Designing a minibinder against the Haemophilus influenzae ribonuclease P protein

A phenylalanine juts from a helix of the Haemophilus influenzae ribonuclease P protein component, in a site otherwise rich in positive charge. The starting binder is a helical protein of 91 residues.

Target: MVKLNFSRELRLLTPIQFKNVFEQPFRASTPEITILARKNNLEHPRLGLTVAKKHLKRAHERNRIKRLVRESFRLSQHRLPAYDFVFVAKNGIGKLDNSAFAQILEKLWQRHIRLAQKS

Starting binder: MSAEVRRLRAQVEAVTEALFELADPSEFWEDIYYMISMAQEGEENRDIRALEELYRDFSREARRTRDPELKRIYELGRRLAELVIELLRAQ

A model of the two together, with the target as the first chain:
Amino acid sequence: MVKLNFSRELRLLTPIQFKNVFEQPFRASTPEITILARKNNLEHPRLGLTVAKKHLKRAHERNRIKRLVRESFRLSQHRLPAYDFVFVAKNGIGKLDNSAFAQILEKLWQRHIRLAQKS
Amino acid sequence: MSAEVRRLRAQVEAVTEALFELADPSEFWEDIYYMISMAQEGEENRDIRALEELYRDFSREARRTRDPELKRIYELGRRLAELVIELLRAQ
């Protein structure tokens, strides 16, 4: 049996969870991606995804983006602080190939790691 | 910051609070989250074309839906798009 419950515990699922991040987030951005972050009261990070249909009309493209972000987060979770993160896709994200996407995500994760160490 | 920008930001916050009180999970929330993020980013994300498209989409869905809770969410989404357009243009 796959550990789907473990994956769900790492996710933001409800509007209230997203609202808490939007109230006073730390923000790291490139033209194509913003990652918001706010400290939580857990012992692990969580991830929420925002891939609006306006940026990628086709469902499989949105699902590809979500999969790439989830994998990057999952592999980084032991380095990430106990913050709730919200990934926000912006205009131009569909032009990124997998390598460029991975490089941007790593840079943004590192920015948040450094910000959390300073707080 | 001008009085107009301050007033528009307050109105964005009020509509955002009303949306979160409805607490209905669906895929349209991703469009709403994008608008909220854009309002916070200001110069770094001025995607007015997307806001105009969302205004039209939310307007259409508000007229089509028979679910009163969805209708309210679509009406608030339309209002949010309108306010964020005004906010970005005032800055």

Every structure and outcome here comes from computer prediction, not from an experiment. Each mutant is made from, and compared with, the best design so far. Residues belong to the binder unless marked as the target's.

1. Problem: Neither A18 in helix 1 nor I73 in helix 4 steadily touches the target. What do A18E and I73F do? Solution: The pair is predicted to be helpful and is kept. The new residues also lack steady contacts, though D47 gains a hydrogen bond to target N91 and Y34 leaves target A52. Any benefit is probably indirect.

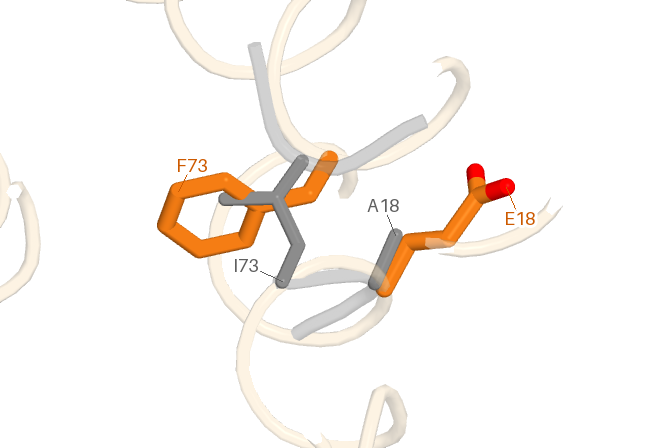
A18E and I73F, with old side chains gray and new ones orange; target residues, blue in the close-ups, are too distant to appear. Throughout, dashed lines are the polar contacts of just the one model drawn; the description keeps to bonds found in a majority of the models.

2. Problem: Q40 hydrogen-bonds to target R27 and the backbone of target F22, while D57 forms a salt bridge with target K54. How do Q40K and D57K fare? Solution: Predicted binding is much weaker, and the mutant has no reliable placement. Both lysines would face positive residues, so repulsion is a likely cause.

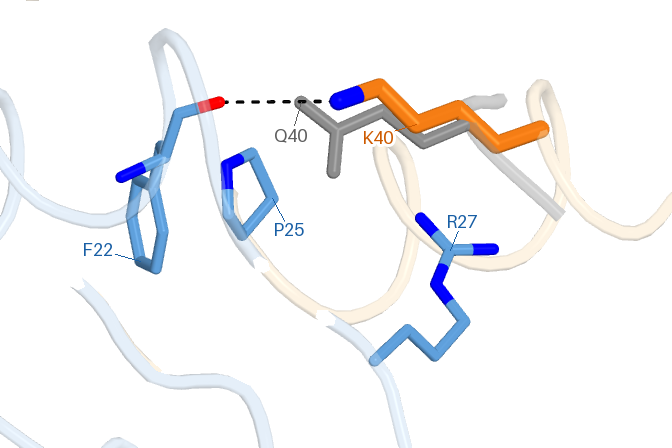
Q40K beside target F22, P25 and R27.

3. Problem: F20 rests against target P15 and K19, and Q40 bonds to target F22 and R27. What follows from F20Q with Q40D? Solution: The pair is expected to hurt badly, leaving the binding mode uncertain. Glutamine gives up a nonpolar ring. Aspartate suits arginine in charge, but may be too short and cannot donate a hydrogen bond as glutamine does.

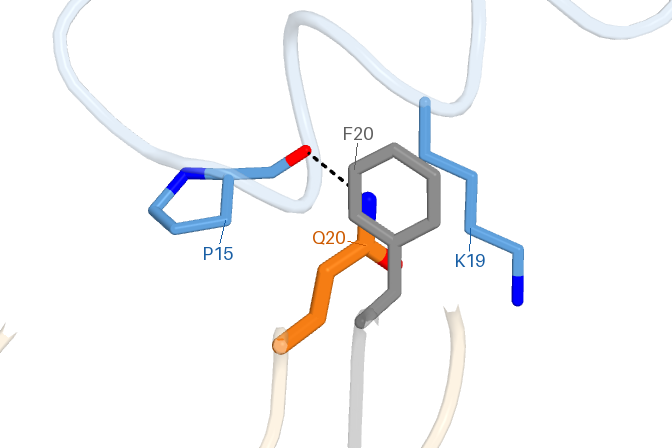
F20Q near target P15 and K19.

4. Problem: Q11 in helix 1 and E43 in helix 2 have no lasting target contacts. Do Q11E and E43L matter? Solution: Predicted binding is much stronger, and both are carried forward. Neither new residue engages the target, but F20 shifts from target P15 to F22, and W29 gains target F18 and T50. E17 moves away from like-charged target E23, while E27 loses its salt bridge to target K53. The binder may sit better, though the contacts do not show why.

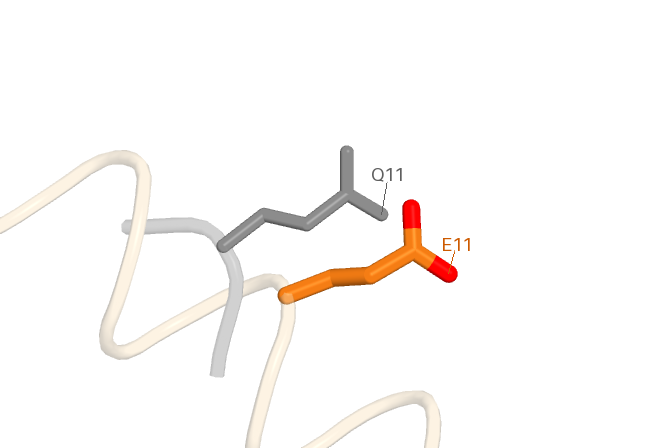
Q11E, with no target residue near enough to draw.

5. Problem: E30 lies against target T50 and V51, hydrogen-bonds to the latter's backbone and pairs with target K66. Y34 touches target A52, K54, H55 and K90. What about E30R and Y34A? Solution: They are predicted to be very harmful, and no dependable complex emerges. Arginine probably repels target K66, while alanine removes a broad packing surface.

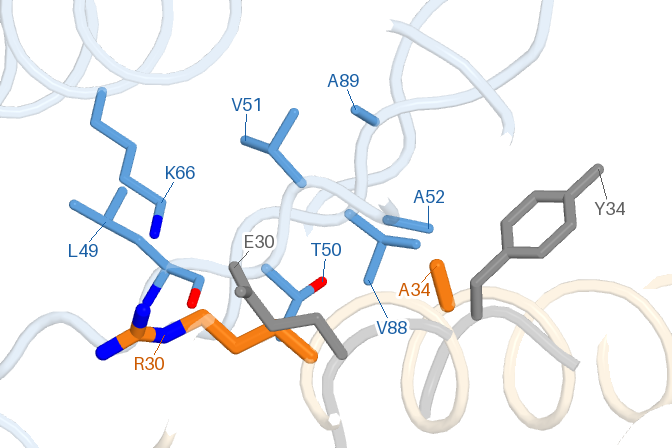
Y34A and E30R laid onto the earlier pose, near target T50, V51, A52 and K66.

6. Problem: Y33 packs against target F18, F22 and T50, and I36 against target F22. What is the effect of Y33L and I36A? Solution: Predicted binding is far weaker. Both new residues keep the same partners, and S37 reaches target F22, but W29 loses target T50 and E30 loses its hold on target V51. Smaller side chains may fill this hydrophobic patch poorly and unsettle their neighbors.

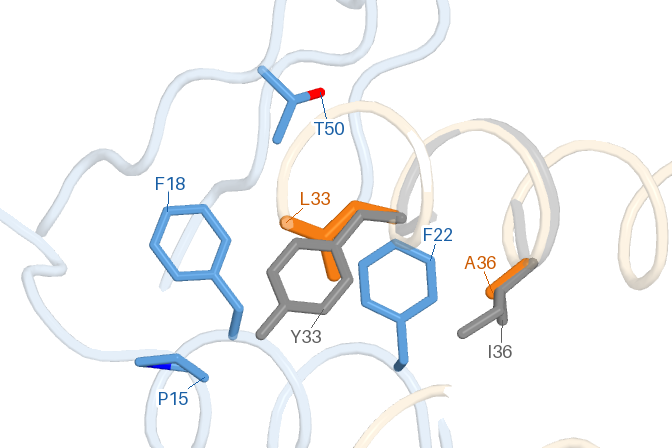
Y33L and I36A facing target P15, F18, F22 and T50.

7. Problem: F20 now touches target K19 and F22, while E27 only grazes target K53. How does the binder respond to F20E and E27K? Solution: The substitutions are expected to hurt greatly, and the binder's position becomes unclear. Glutamate is probably a poor partner for target F22, and the lysine brings like charge toward target K53.

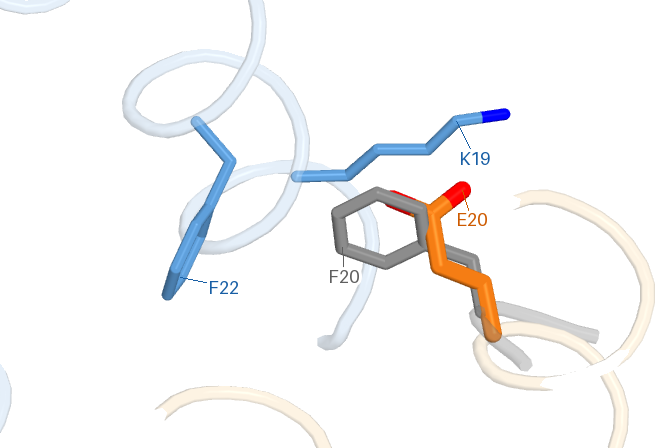
F20E overlaid on the earlier pose, beside target K19 and F22.

8. Problem: E30 bonds to target V51 and K66, and Y33 covers target F18, F22 and T50. What happens with E30L and Y33H? Solution: The mutant is predicted to bind much more weakly, with no trustworthy orientation. Leucine can form neither the hydrogen bond nor the salt bridge, and the smaller, polar histidine may suit the phenylalanines less well.

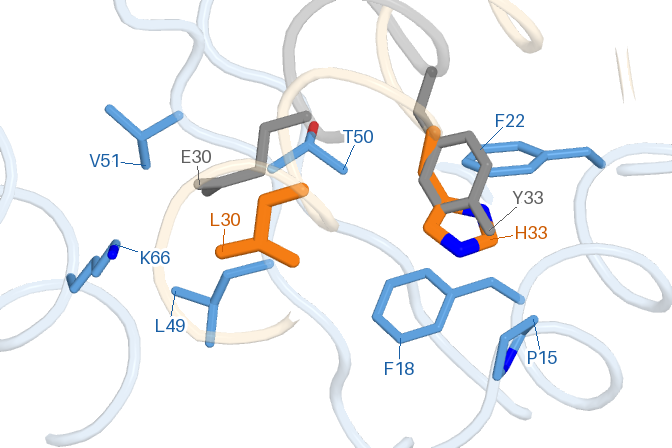
Y33H and E30L among target F18, F22, T50, V51 and K66.

9. Problem: Y34 leans on target A52, K54, H55 and K90, and E44 pairs with target R27. What comes of Y34N and E44D? Solution: Together they are predicted to be very harmful, and docking is uncertain. Asparagine lacks the ring's breadth, and aspartate keeps the charge but may fall short of the arginine.

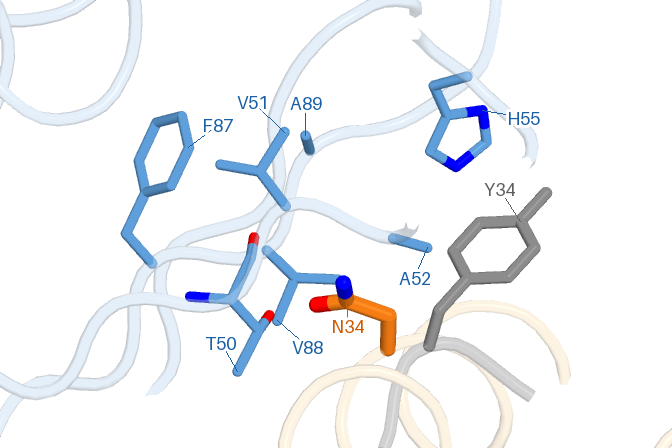
Y34N set onto the earlier pose, near target A52, H55 and V88.

10. Problem: I32 has no steady target contact, while S37 hydrogen-bonds to target R27 and touches target V88. How do I32V and S37E compare? Solution: Predicted binding is stronger, and both stay. V32 still makes no steady contact. E37 packs against target R27, T34 and V88, forming a salt bridge with the arginine and a hydrogen bond with the threonine. E27 and D31 also gain contacts with target K53. Glutamate's reach and charge plausibly explain the gain, though it is not tested alone.

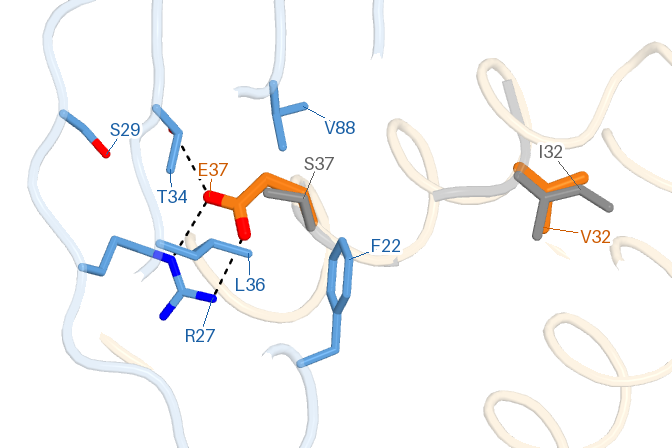
S37E and I32V, with target R27, T34 and V88.

11. Problem: E30 holds target V51 and K66, and E44 lies along target R27 in a salt bridge. What do E30Y and E44D bring? Solution: They are expected to hurt severely, and no convincing arrangement is found. Tyrosine is bulky and uncharged where an acid fitted, although the shorter D44 may share the blame.

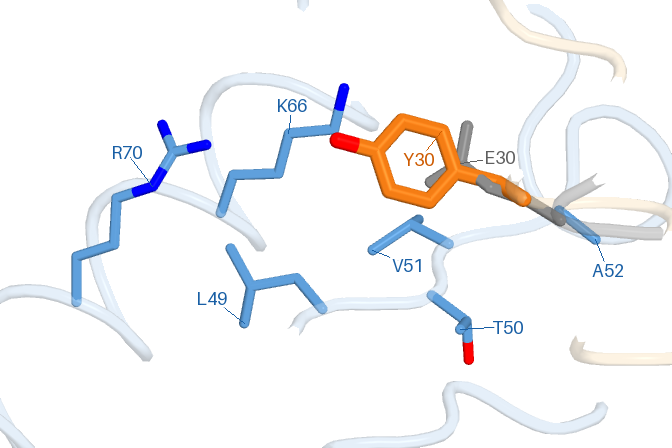
E30Y near target T50, V51, K66 and R70.

12. Problem: E37 engages target R27, T34 and V88, and D57 pairs with target K54. What is the result of E37K and D57N? Solution: Predicted binding is far weaker, without a reliable pose. One acid is reversed and the other neutralized, probably costing both salt bridges.

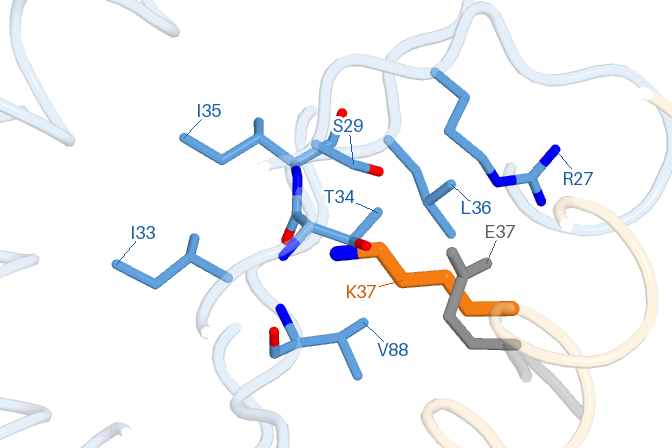
E37K superimposed on the earlier pose, near target R27, T34 and V88.

13. Problem: I36 touches target F22, and E61 forms a salt bridge with target K54. Where do I36M and E61R lead? Solution: The pair is predicted to be strongly harmful, leaving the interface unresolved. Arginine likely repels the lysine, and flexible methionine may pack less snugly than isoleucine.

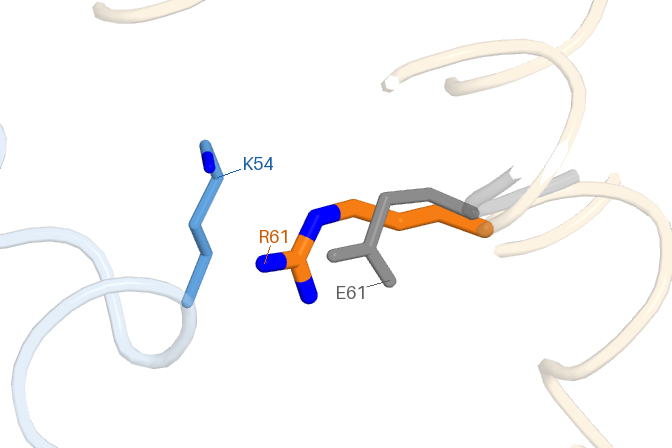
E61R beside target K54.

14. Problem: Y33 contacts target F18, F22 and T50, and M38 rests on target K90. What changes with Y33V and M38W? Solution: Predicted binding is much weaker. V33 keeps target F22 and T50 but misses F18, and W38 has no steady contact. Surrounding contacts shuffle, with F20 reaching target F18 and Y34 trading target K54 for A52. Valine seems too small, and tryptophan may not fit where methionine lay.

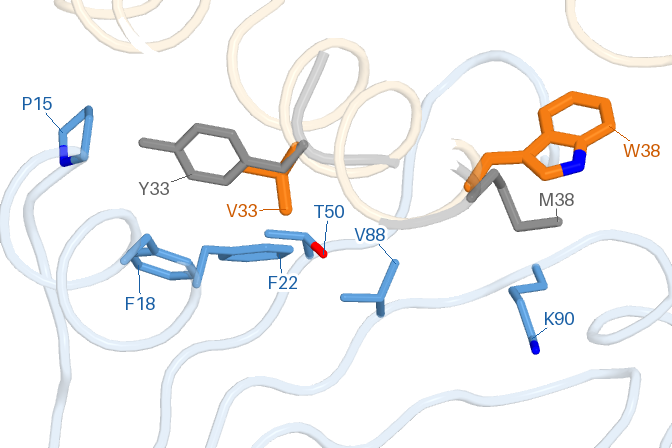
Y33V and M38W, with target F18, F22, T50 and K90.

15. Problem: F20 meets target K19 and F22, and Y34 meets target K54, H55 and K90. How do F20W and Y34H perform? Solution: They are expected to hurt a great deal, and the placement is doubtful. Both remain aromatic, so ring size or polarity probably matters at one position or both.

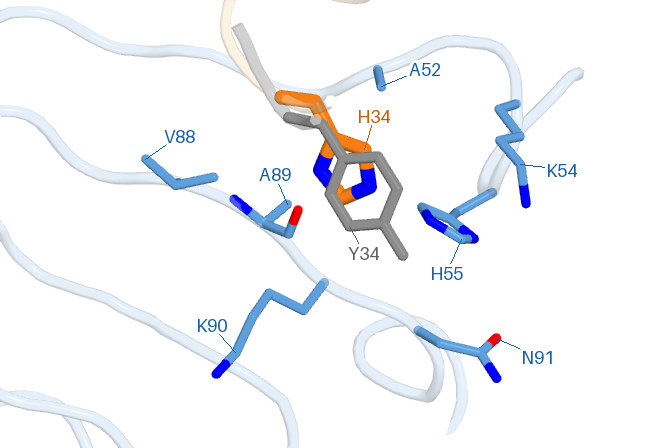
Y34H near target K54, H55 and K90.

16. Problem: E30 pairs with target K66, while D31 touches target A52 and K53 and hydrogen-bonds to the backbone of target K53 and K54. What do E30K and D31S do? Solution: Predicted binding is far weaker, with no credible complex. Lysine would face like charge, and serine may be unable to replace aspartate's backbone bonds.

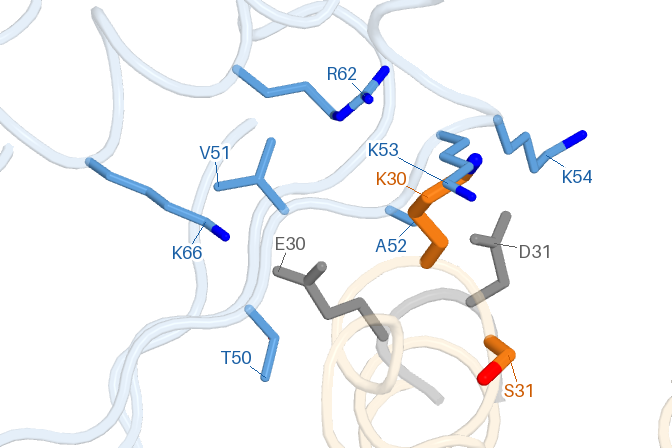
E30K and D31S laid onto the earlier pose, near target V51, K53, K54 and K66.

17. Problem: D24 touches target P15, and E30 bonds to target V51 and K66. What about D24I with E30K? Solution: This pair is predicted to be very harmful, and the binder finds no clear position. Isoleucine could suit a proline, so the charge reversal is the likelier cause, though it is not isolated.

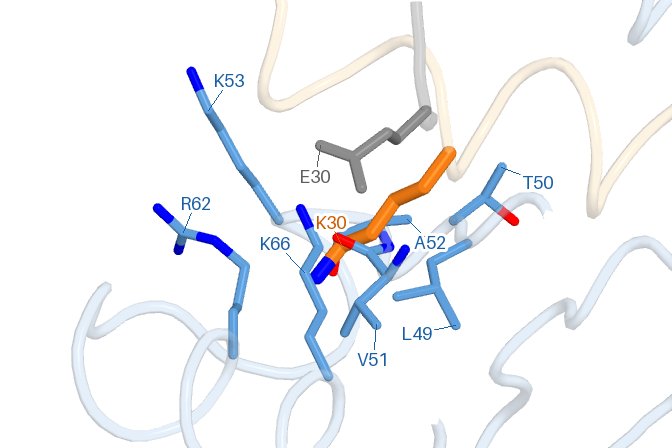
E30K overlaid on the earlier pose, near target T50, V51 and K66.

The best design overall is mutant 10, carrying Q11E, A18E, I32V, S37E, E43L and I73F. Its predicted binding is much stronger than the starting binder's, and its interface is modelled with confidence.

Final binder: MSAEVRRLRAEVEAVTEELFELADPSEFWEDVYYMIEMAQEGLENRDIRALEELYRDFSREARRTRDPELKRFYELGRRLAELVIELLRAQ

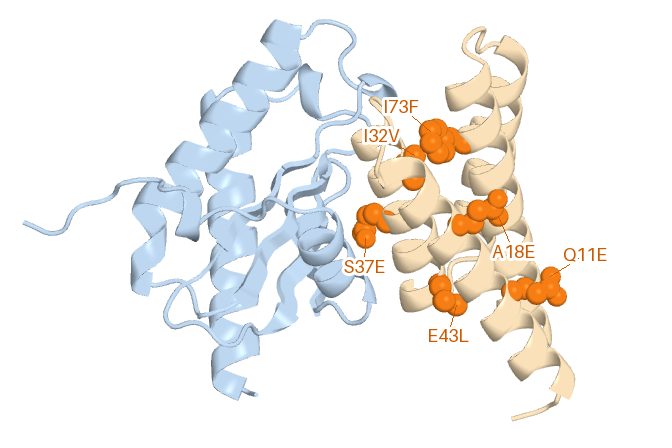
The final complex, with the target pale blue, the binder pale orange and the substituted side chains as orange spheres.

What does this target want? The predictions favor a helix with hydrophobic packing surrounded by acids, although paired substitutions leave individual contributions uncertain. F20, W29, Y33 and I36 cover the patch formed by target F18, F22 and T50, while Y34 lies against target K54, H55 and K90. Aromatic rings at 20, 33 and 34 are favored, specifically the original phenylalanine and tyrosines.

Among polar contacts, the predictions favor glutamate at 30 for target K66 and the V51 backbone, aspartate at 31 for the target K53 and K54 backbone, and glutamine at 40 for the target F22 backbone and R27. Glutamates at 37 and 44 pair with target R27, E41 with target K90, and D57 and E61 with target K54. They disfavor positive charges at these acidic positions, replacing E30, and shrinking the hydrophobic core of the interface. Positions away from the target are worth exploring, since the largest predicted gain comes from such a pair.